The target is an HpcH/HpaI aldolase from Actinomycetes.

Target sequence: MRKPAADTLRVSNTVLDVLKRGDVATALSIRLVRTPEIVLLARSAGFDAVFVDLEHSTITDDATSQINMTALAAGITPLIHVRSAYAETIGAGLDGGALGIIVPHVDSVEDAEAAVKAARYAPRGERGISSALPFFDFRAVQPEAATAAVDAATLVIAMVESQTALDRIDEIAAVDGVDVLLVGANDLTADIGVPGHHGSPEAWAAYRRVIGAAEAAGKFAGIGGVPIEGGVLREVIQAGMRFVSAGPEIRHLGRAVTAWNHEVRSAM

Starting nanobody, numbered sequentially along its chain: EVQLVESGGGLVQTGDSLRLSCAASGSRFGAYSMAWFRQAPGKQRELVARVGRSGRTHYADFAKVRFTISRDTAKQTVYLQMSSLRPEDTAVYYCAVIVLRDRYWGQGTQVTVSS

All structures and binding effects here are computed, and only experiments could confirm them.

What does I98L do in the binder's CDR3, where Ile98 rests against target Gly218? The score is essentially unchanged, so the parent, the best design so far, stays. Leucine only grazes Gly218, while binder Arg28 gains contact with target Arg21.

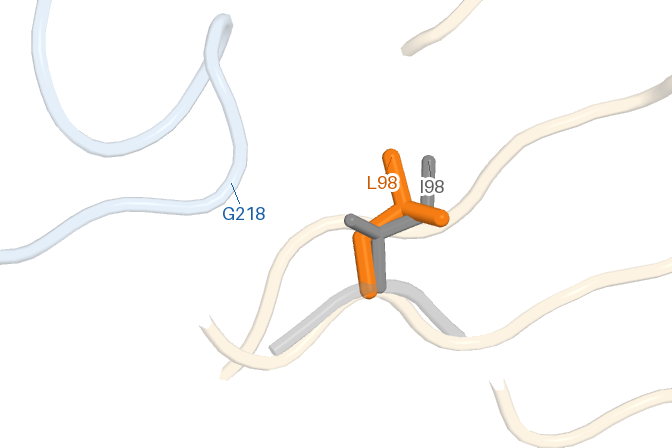
I98L beside target Gly218, with the old side chain gray, the new one orange and target residues blue. Throughout, dashed lines are the polar contacts of just the one model drawn; only those that persist from model to model count as bonds in the text.

Can R56A and R101I replace two arginines? In CDR2, Arg56 pairs with target Asp170 and touches Gly212 and Ala216, near the like-charged Arg209. In CDR3, Arg101 pairs with target Asp179 and hydrogen-bonds to Ala152's backbone, near Arg120 and Arg124. The mutant is inferior by the score and is dropped. It has no reliable modelled placement, but losing both salt bridges may outweigh any relief from repulsion.

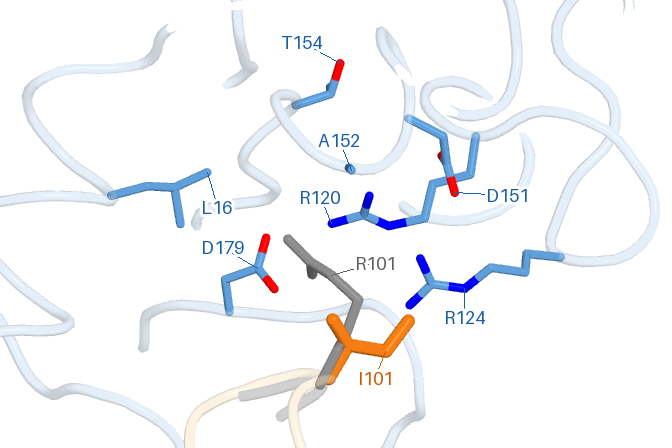
R101I with target Arg120, Arg124, Ala152 and Asp179.

What about Y32L with R53P? Tyr32 in CDR1 hydrogen-bonds to the backbone of target Lys20. Arg53 in CDR2 holds target Glu215 through packing, a salt bridge and a backbone hydrogen bond, but lies near Arg242. The pair is predicted to be harmless, though no help, and the parent stays. The mutant's position is too uncertain to explain why.

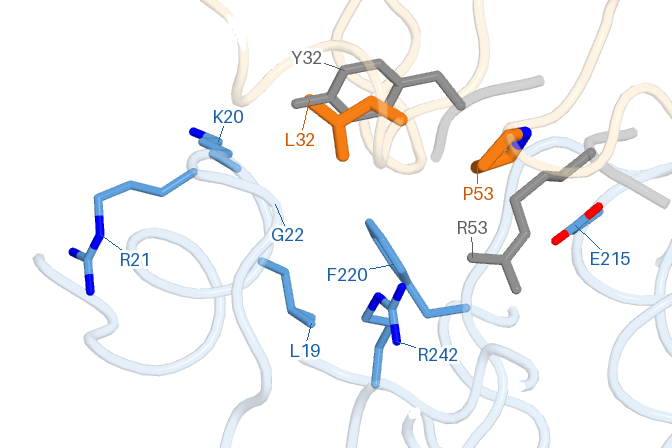
Y32L and R53P with target Lys20, Glu215 and Arg242.

How does R53P fare alongside L100Y? Arg53 engages target Glu215, while Leu100 in CDR3 nestles against target Asp179, Lys219 and Phe220 and bonds backbone to backbone with Gly218. A predicted loss follows, and neither mutation is kept. No trustworthy pose emerges. Since the previous mutant tolerates proline, suspicion falls on tyrosine, which may fit leucine's site poorly.

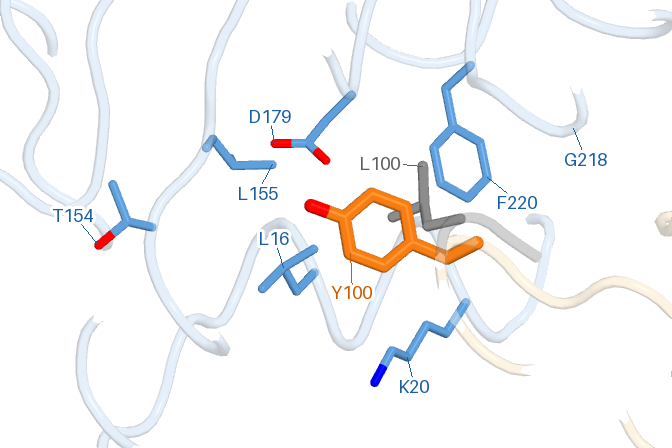
L100Y with target Asp179, Gly218 and Phe220.

What happens with Y32F and S33T in CDR1? Tyr32 and Ser33 hydrogen-bond to the backbones of target Lys20 and Glu215, respectively. This mutant is superior by the score and becomes the parent. Phe32 lies against target Gly22 and Phe220, while Thr33 keeps the Glu215 bond and also touches Gly218. Binder Arg50 stops packing against target Ala216. Added nonpolar contact probably helps, though the two contributions cannot be separated.

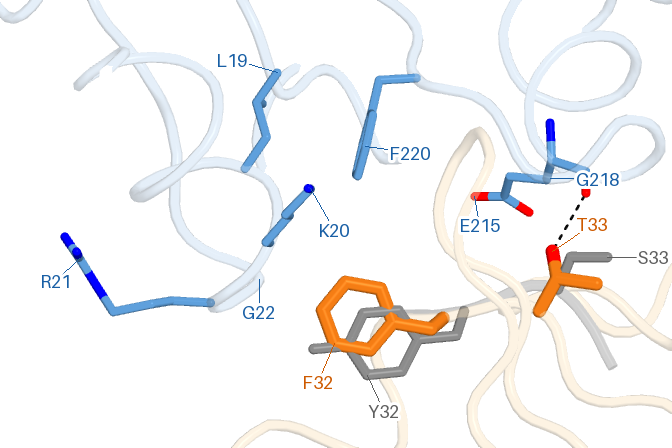
Y32F and S33T with target Lys20, Gly22, Glu215, Gly218 and Phe220.

How do S54P and L100A compare with this parent? Ser54 in CDR2 hydrogen-bonds to target Glu215, partly through its own backbone, and Leu100 fills the site beside target Lys219 and Phe220. The predicted loss is large, so both are discarded. The binding mode is unresolved, but proline lacks a backbone NH to donate and alanine offers little packing, so either could be responsible.

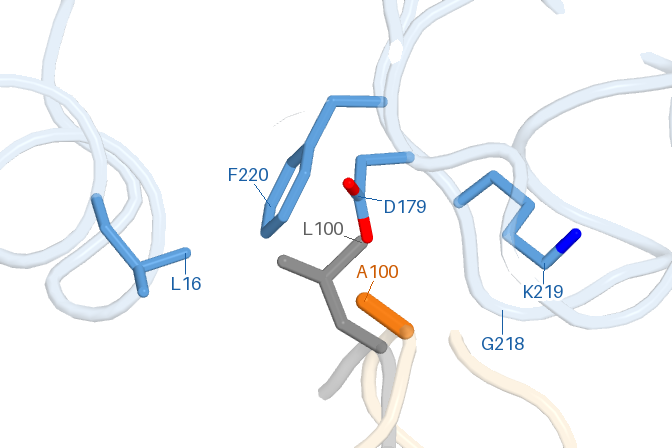
L100A with target Asp179, Gly218, Lys219 and Phe220.

What does R56Y do alone? Arg56 bridges to target Asp170 and touches Gly212 and Ala216, with Arg209 close by. The mutation is predicted to be helpful and is kept. Tyr56 gives up the salt bridge and lies on Gly212. Glycine leaves the helix surface open, which likely suits a flat ring, and the repulsion from Arg209 disappears.

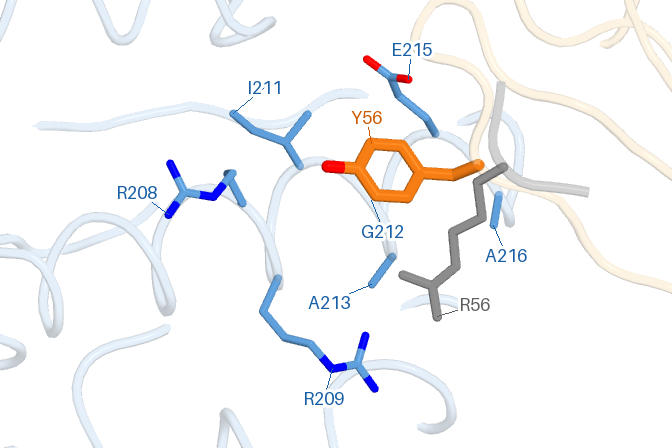
R56Y with target Arg209, Gly212 and Ala216.

What if A31R accompanies R53P? Ala31 in CDR1 just brushes target Gly22. Arg53 binds target Glu215 and the backbone of Ala239, near Arg242. Together they bring a predicted gain, and both carry forward. Arg31 packs against Gly22, hydrogen-bonds to its backbone and pairs with target Asp23, while Pro53 rests on Glu215. Binder Arg28 adds a bond to target Arg21's backbone. The new salt bridge plausibly contributes, but neither mutation is tested alone.

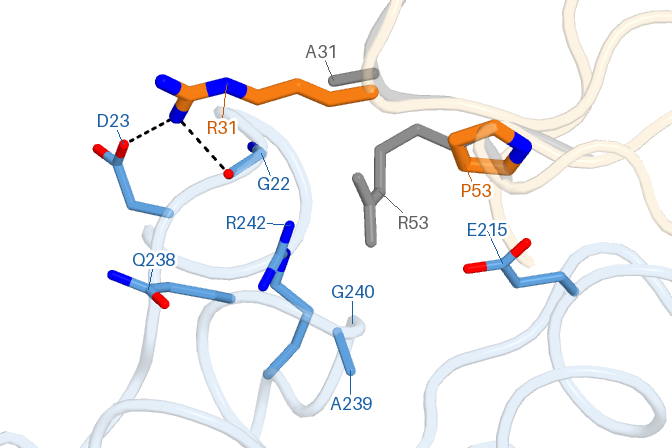
A31R and R53P with target Gly22, Asp23, Glu215, Ala239 and Arg242.

How does the interface respond to G52A and V99I? Gly52 in CDR2 skims target Glu215, and Val99 in CDR3 contacts target Lys20 and Phe220. The mutant is far inferior by the score, and the parent stands. Ala52 meets Glu215, but Ile99 retains only Phe220. Binder Arg28 loses its bond to target Arg21, and binder Thr33 leaves target Gly218. Even small additions may push a close-fitting interface out of register.

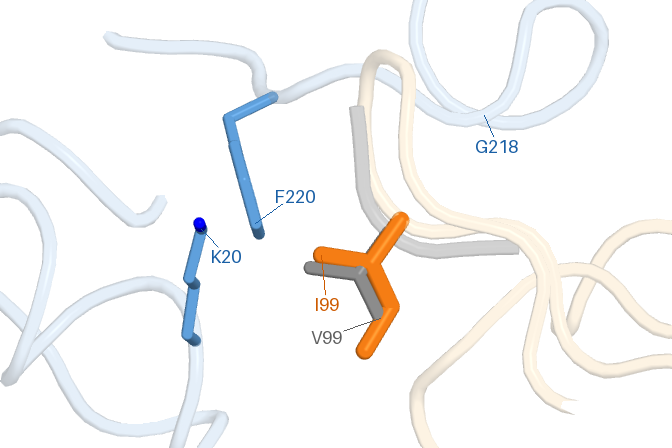
V99I with target Lys20, Gly218 and Phe220.

What comes of R50M and S54R in CDR2? Arg50 hydrogen-bonds to the backbone of target Ala216, and Ser54 bonds to Glu215. The result is a predicted gain and a new parent. Met50 packs against target Ala217, and binder His58 now meets Ala216. Arg54 pairs with Glu215, touches Ala239 and Gly240, and bonds to Ala239's backbone, despite nearby Arg242. Nonpolar contact on the alanines and a longer reach across Glu215 may both contribute.

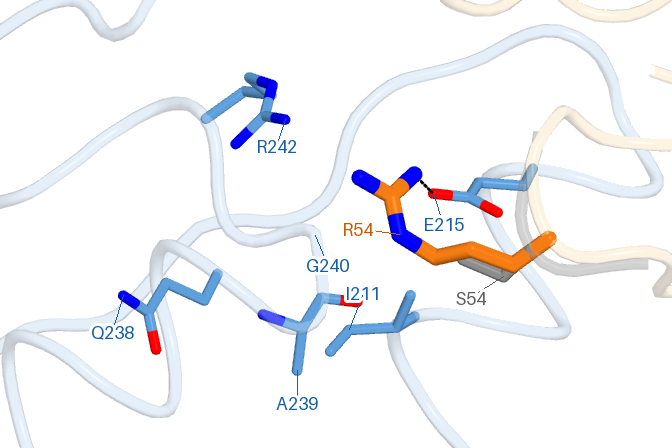
S54R with target Glu215, Ala239, Gly240 and Arg242.

What follows from F32Y with G52M? Phe32 now lies along target Lys20, Arg21 and Gly22, while Gly52 is only just in contact with target Glu215. The pair is predicted to be very harmful and is rejected. No dependable complex is modelled. Tyrosine is accommodated in the starting design, and both mutants that enlarge Gly52 fare badly, so crowding by methionine is the likelier cause.

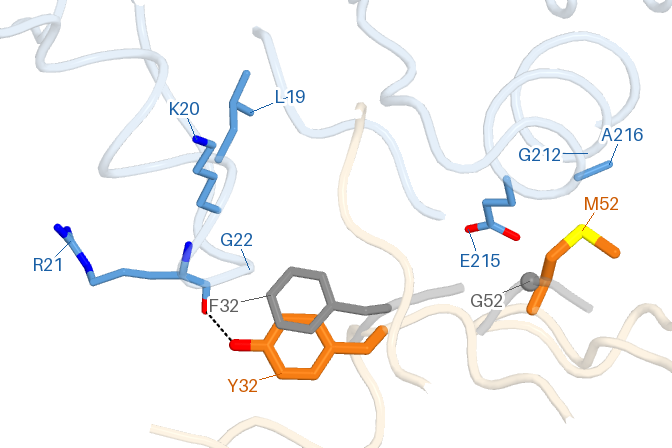
F32Y and G52M with target Lys20, Arg21, Gly22 and Glu215.

Does Y56H matter, given that Tyr56 lies on target Gly212? The score hardly moves, and tyrosine stays. His56 makes the same contact, suggesting that a flat ring matters more here than tyrosine's hydroxyl.

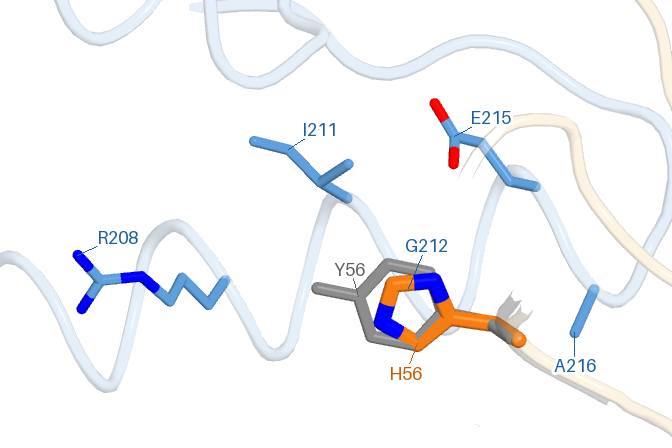
Y56H with target Gly212 and neighboring Glu215 and Ala216.

Where do T33L and Y56E lead? Thr33 bonds to the backbone of target Glu215 and touches Gly218, while Tyr56 covers Gly212. They produce a predicted loss and are not adopted. Leu33 still touches Gly218 but has no hydroxyl for the bond, and Glu56 finds no stable partner. Binder Phe32 and Met50 lose contact with target Arg21 and Ala217, respectively. Removing either the hydroxyl or the ring could explain the decline.

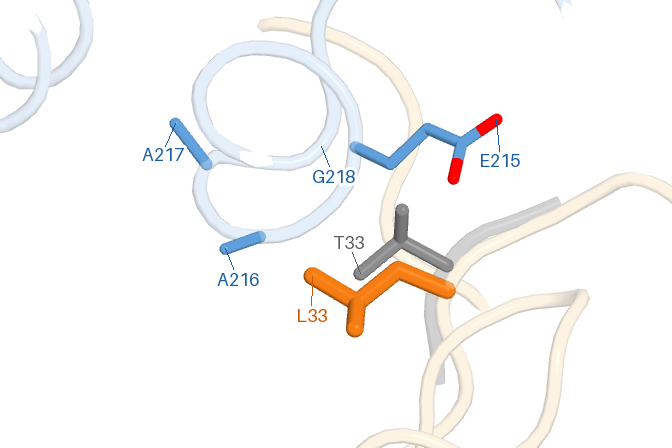
T33L with target Glu215 and Gly218.

What is the effect of L100G and R101V? Leu100 sits against target Asp179, Lys219 and Phe220, and Arg101 now touches target Arg124, near Arg120, despite their shared charge. By the score the mutant is greatly inferior, so the parent remains. Its placement is uncertain, but glycine probably empties the leucine site and loosens CDR3. Valine's share is unknown.

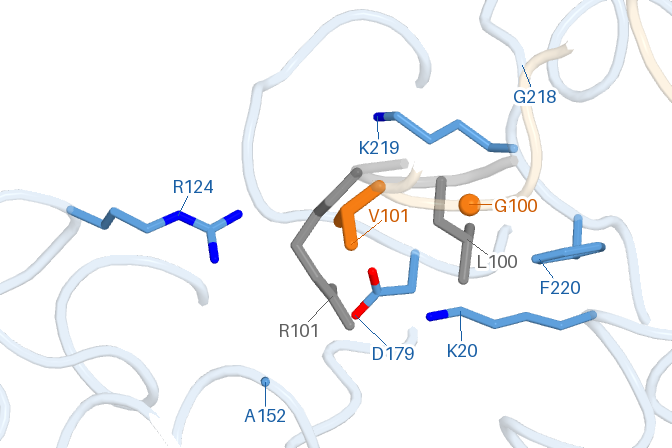
L100G and R101V with target Arg124, Asp179, Lys219 and Phe220.

How do P53R and T57L perform in CDR2? Pro53 rests on target Glu215, and Thr57 lightly brushes target Ala216. A large predicted loss leaves the parent in place. Arg53 touches Glu215 without its earlier salt bridge and sits near target Arg242, while Leu57 remains peripheral. Binder Tyr56 gains contact with Glu215, but binder Arg54 loses target Gly240. With Arg54 already present, another arginine may concentrate too much positive charge, though leucine could also contribute.

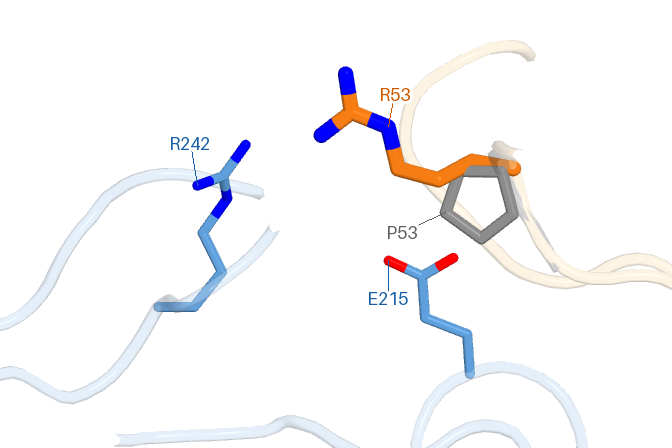
P53R with target Glu215 and Arg242.

The best design carries A31R, Y32F, S33T, R50M, R53P, S54R and R56Y. It is far superior to the start by the score, and its interface is predicted with confidence.

Its sequence is: EVQLVESGGGLVQTGDSLRLSCAASGSRFGRFTMAWFRQAPGKQRELVAMVGPRGYTHYADFAKVRFTISRDTAKQTVYLQMSSLRPEDTAVYYCAVIVLRDRYWGQGTQVTVSS

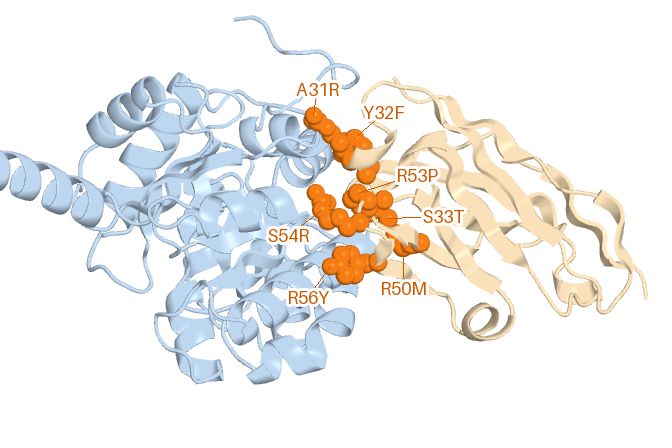
The whole final complex, with the target pale blue, the binder pale orange and mutated side chains as orange spheres.

For this target, the predictions favor covering two neighboring surfaces. On the stretch from target Lys20 to Asp23, they favor binder Arg28 and Arg31 pairing with Asp23, Phe32 lying alongside, and Asp102 pairing with Lys20. Along the target helix from Gly212 to Ala217, they favor a ring at binder position 56, nonpolar Met50, a small hydroxyl-bearing residue at 33, and Pro53 beside an Arg54 that reaches Glu215. Between these surfaces, binder Val99 and Leu100 supply hydrophobic contact with target Phe220.

The predictions discourage replacing binder Leu100 or Arg101, enlarging Gly52 or Val99, shortening position 56 to alanine or making it acidic, and placing arginines at both 53 and 54. All these cautions come from paired mutations, so each is less certain than the isolated benefit of Tyr56.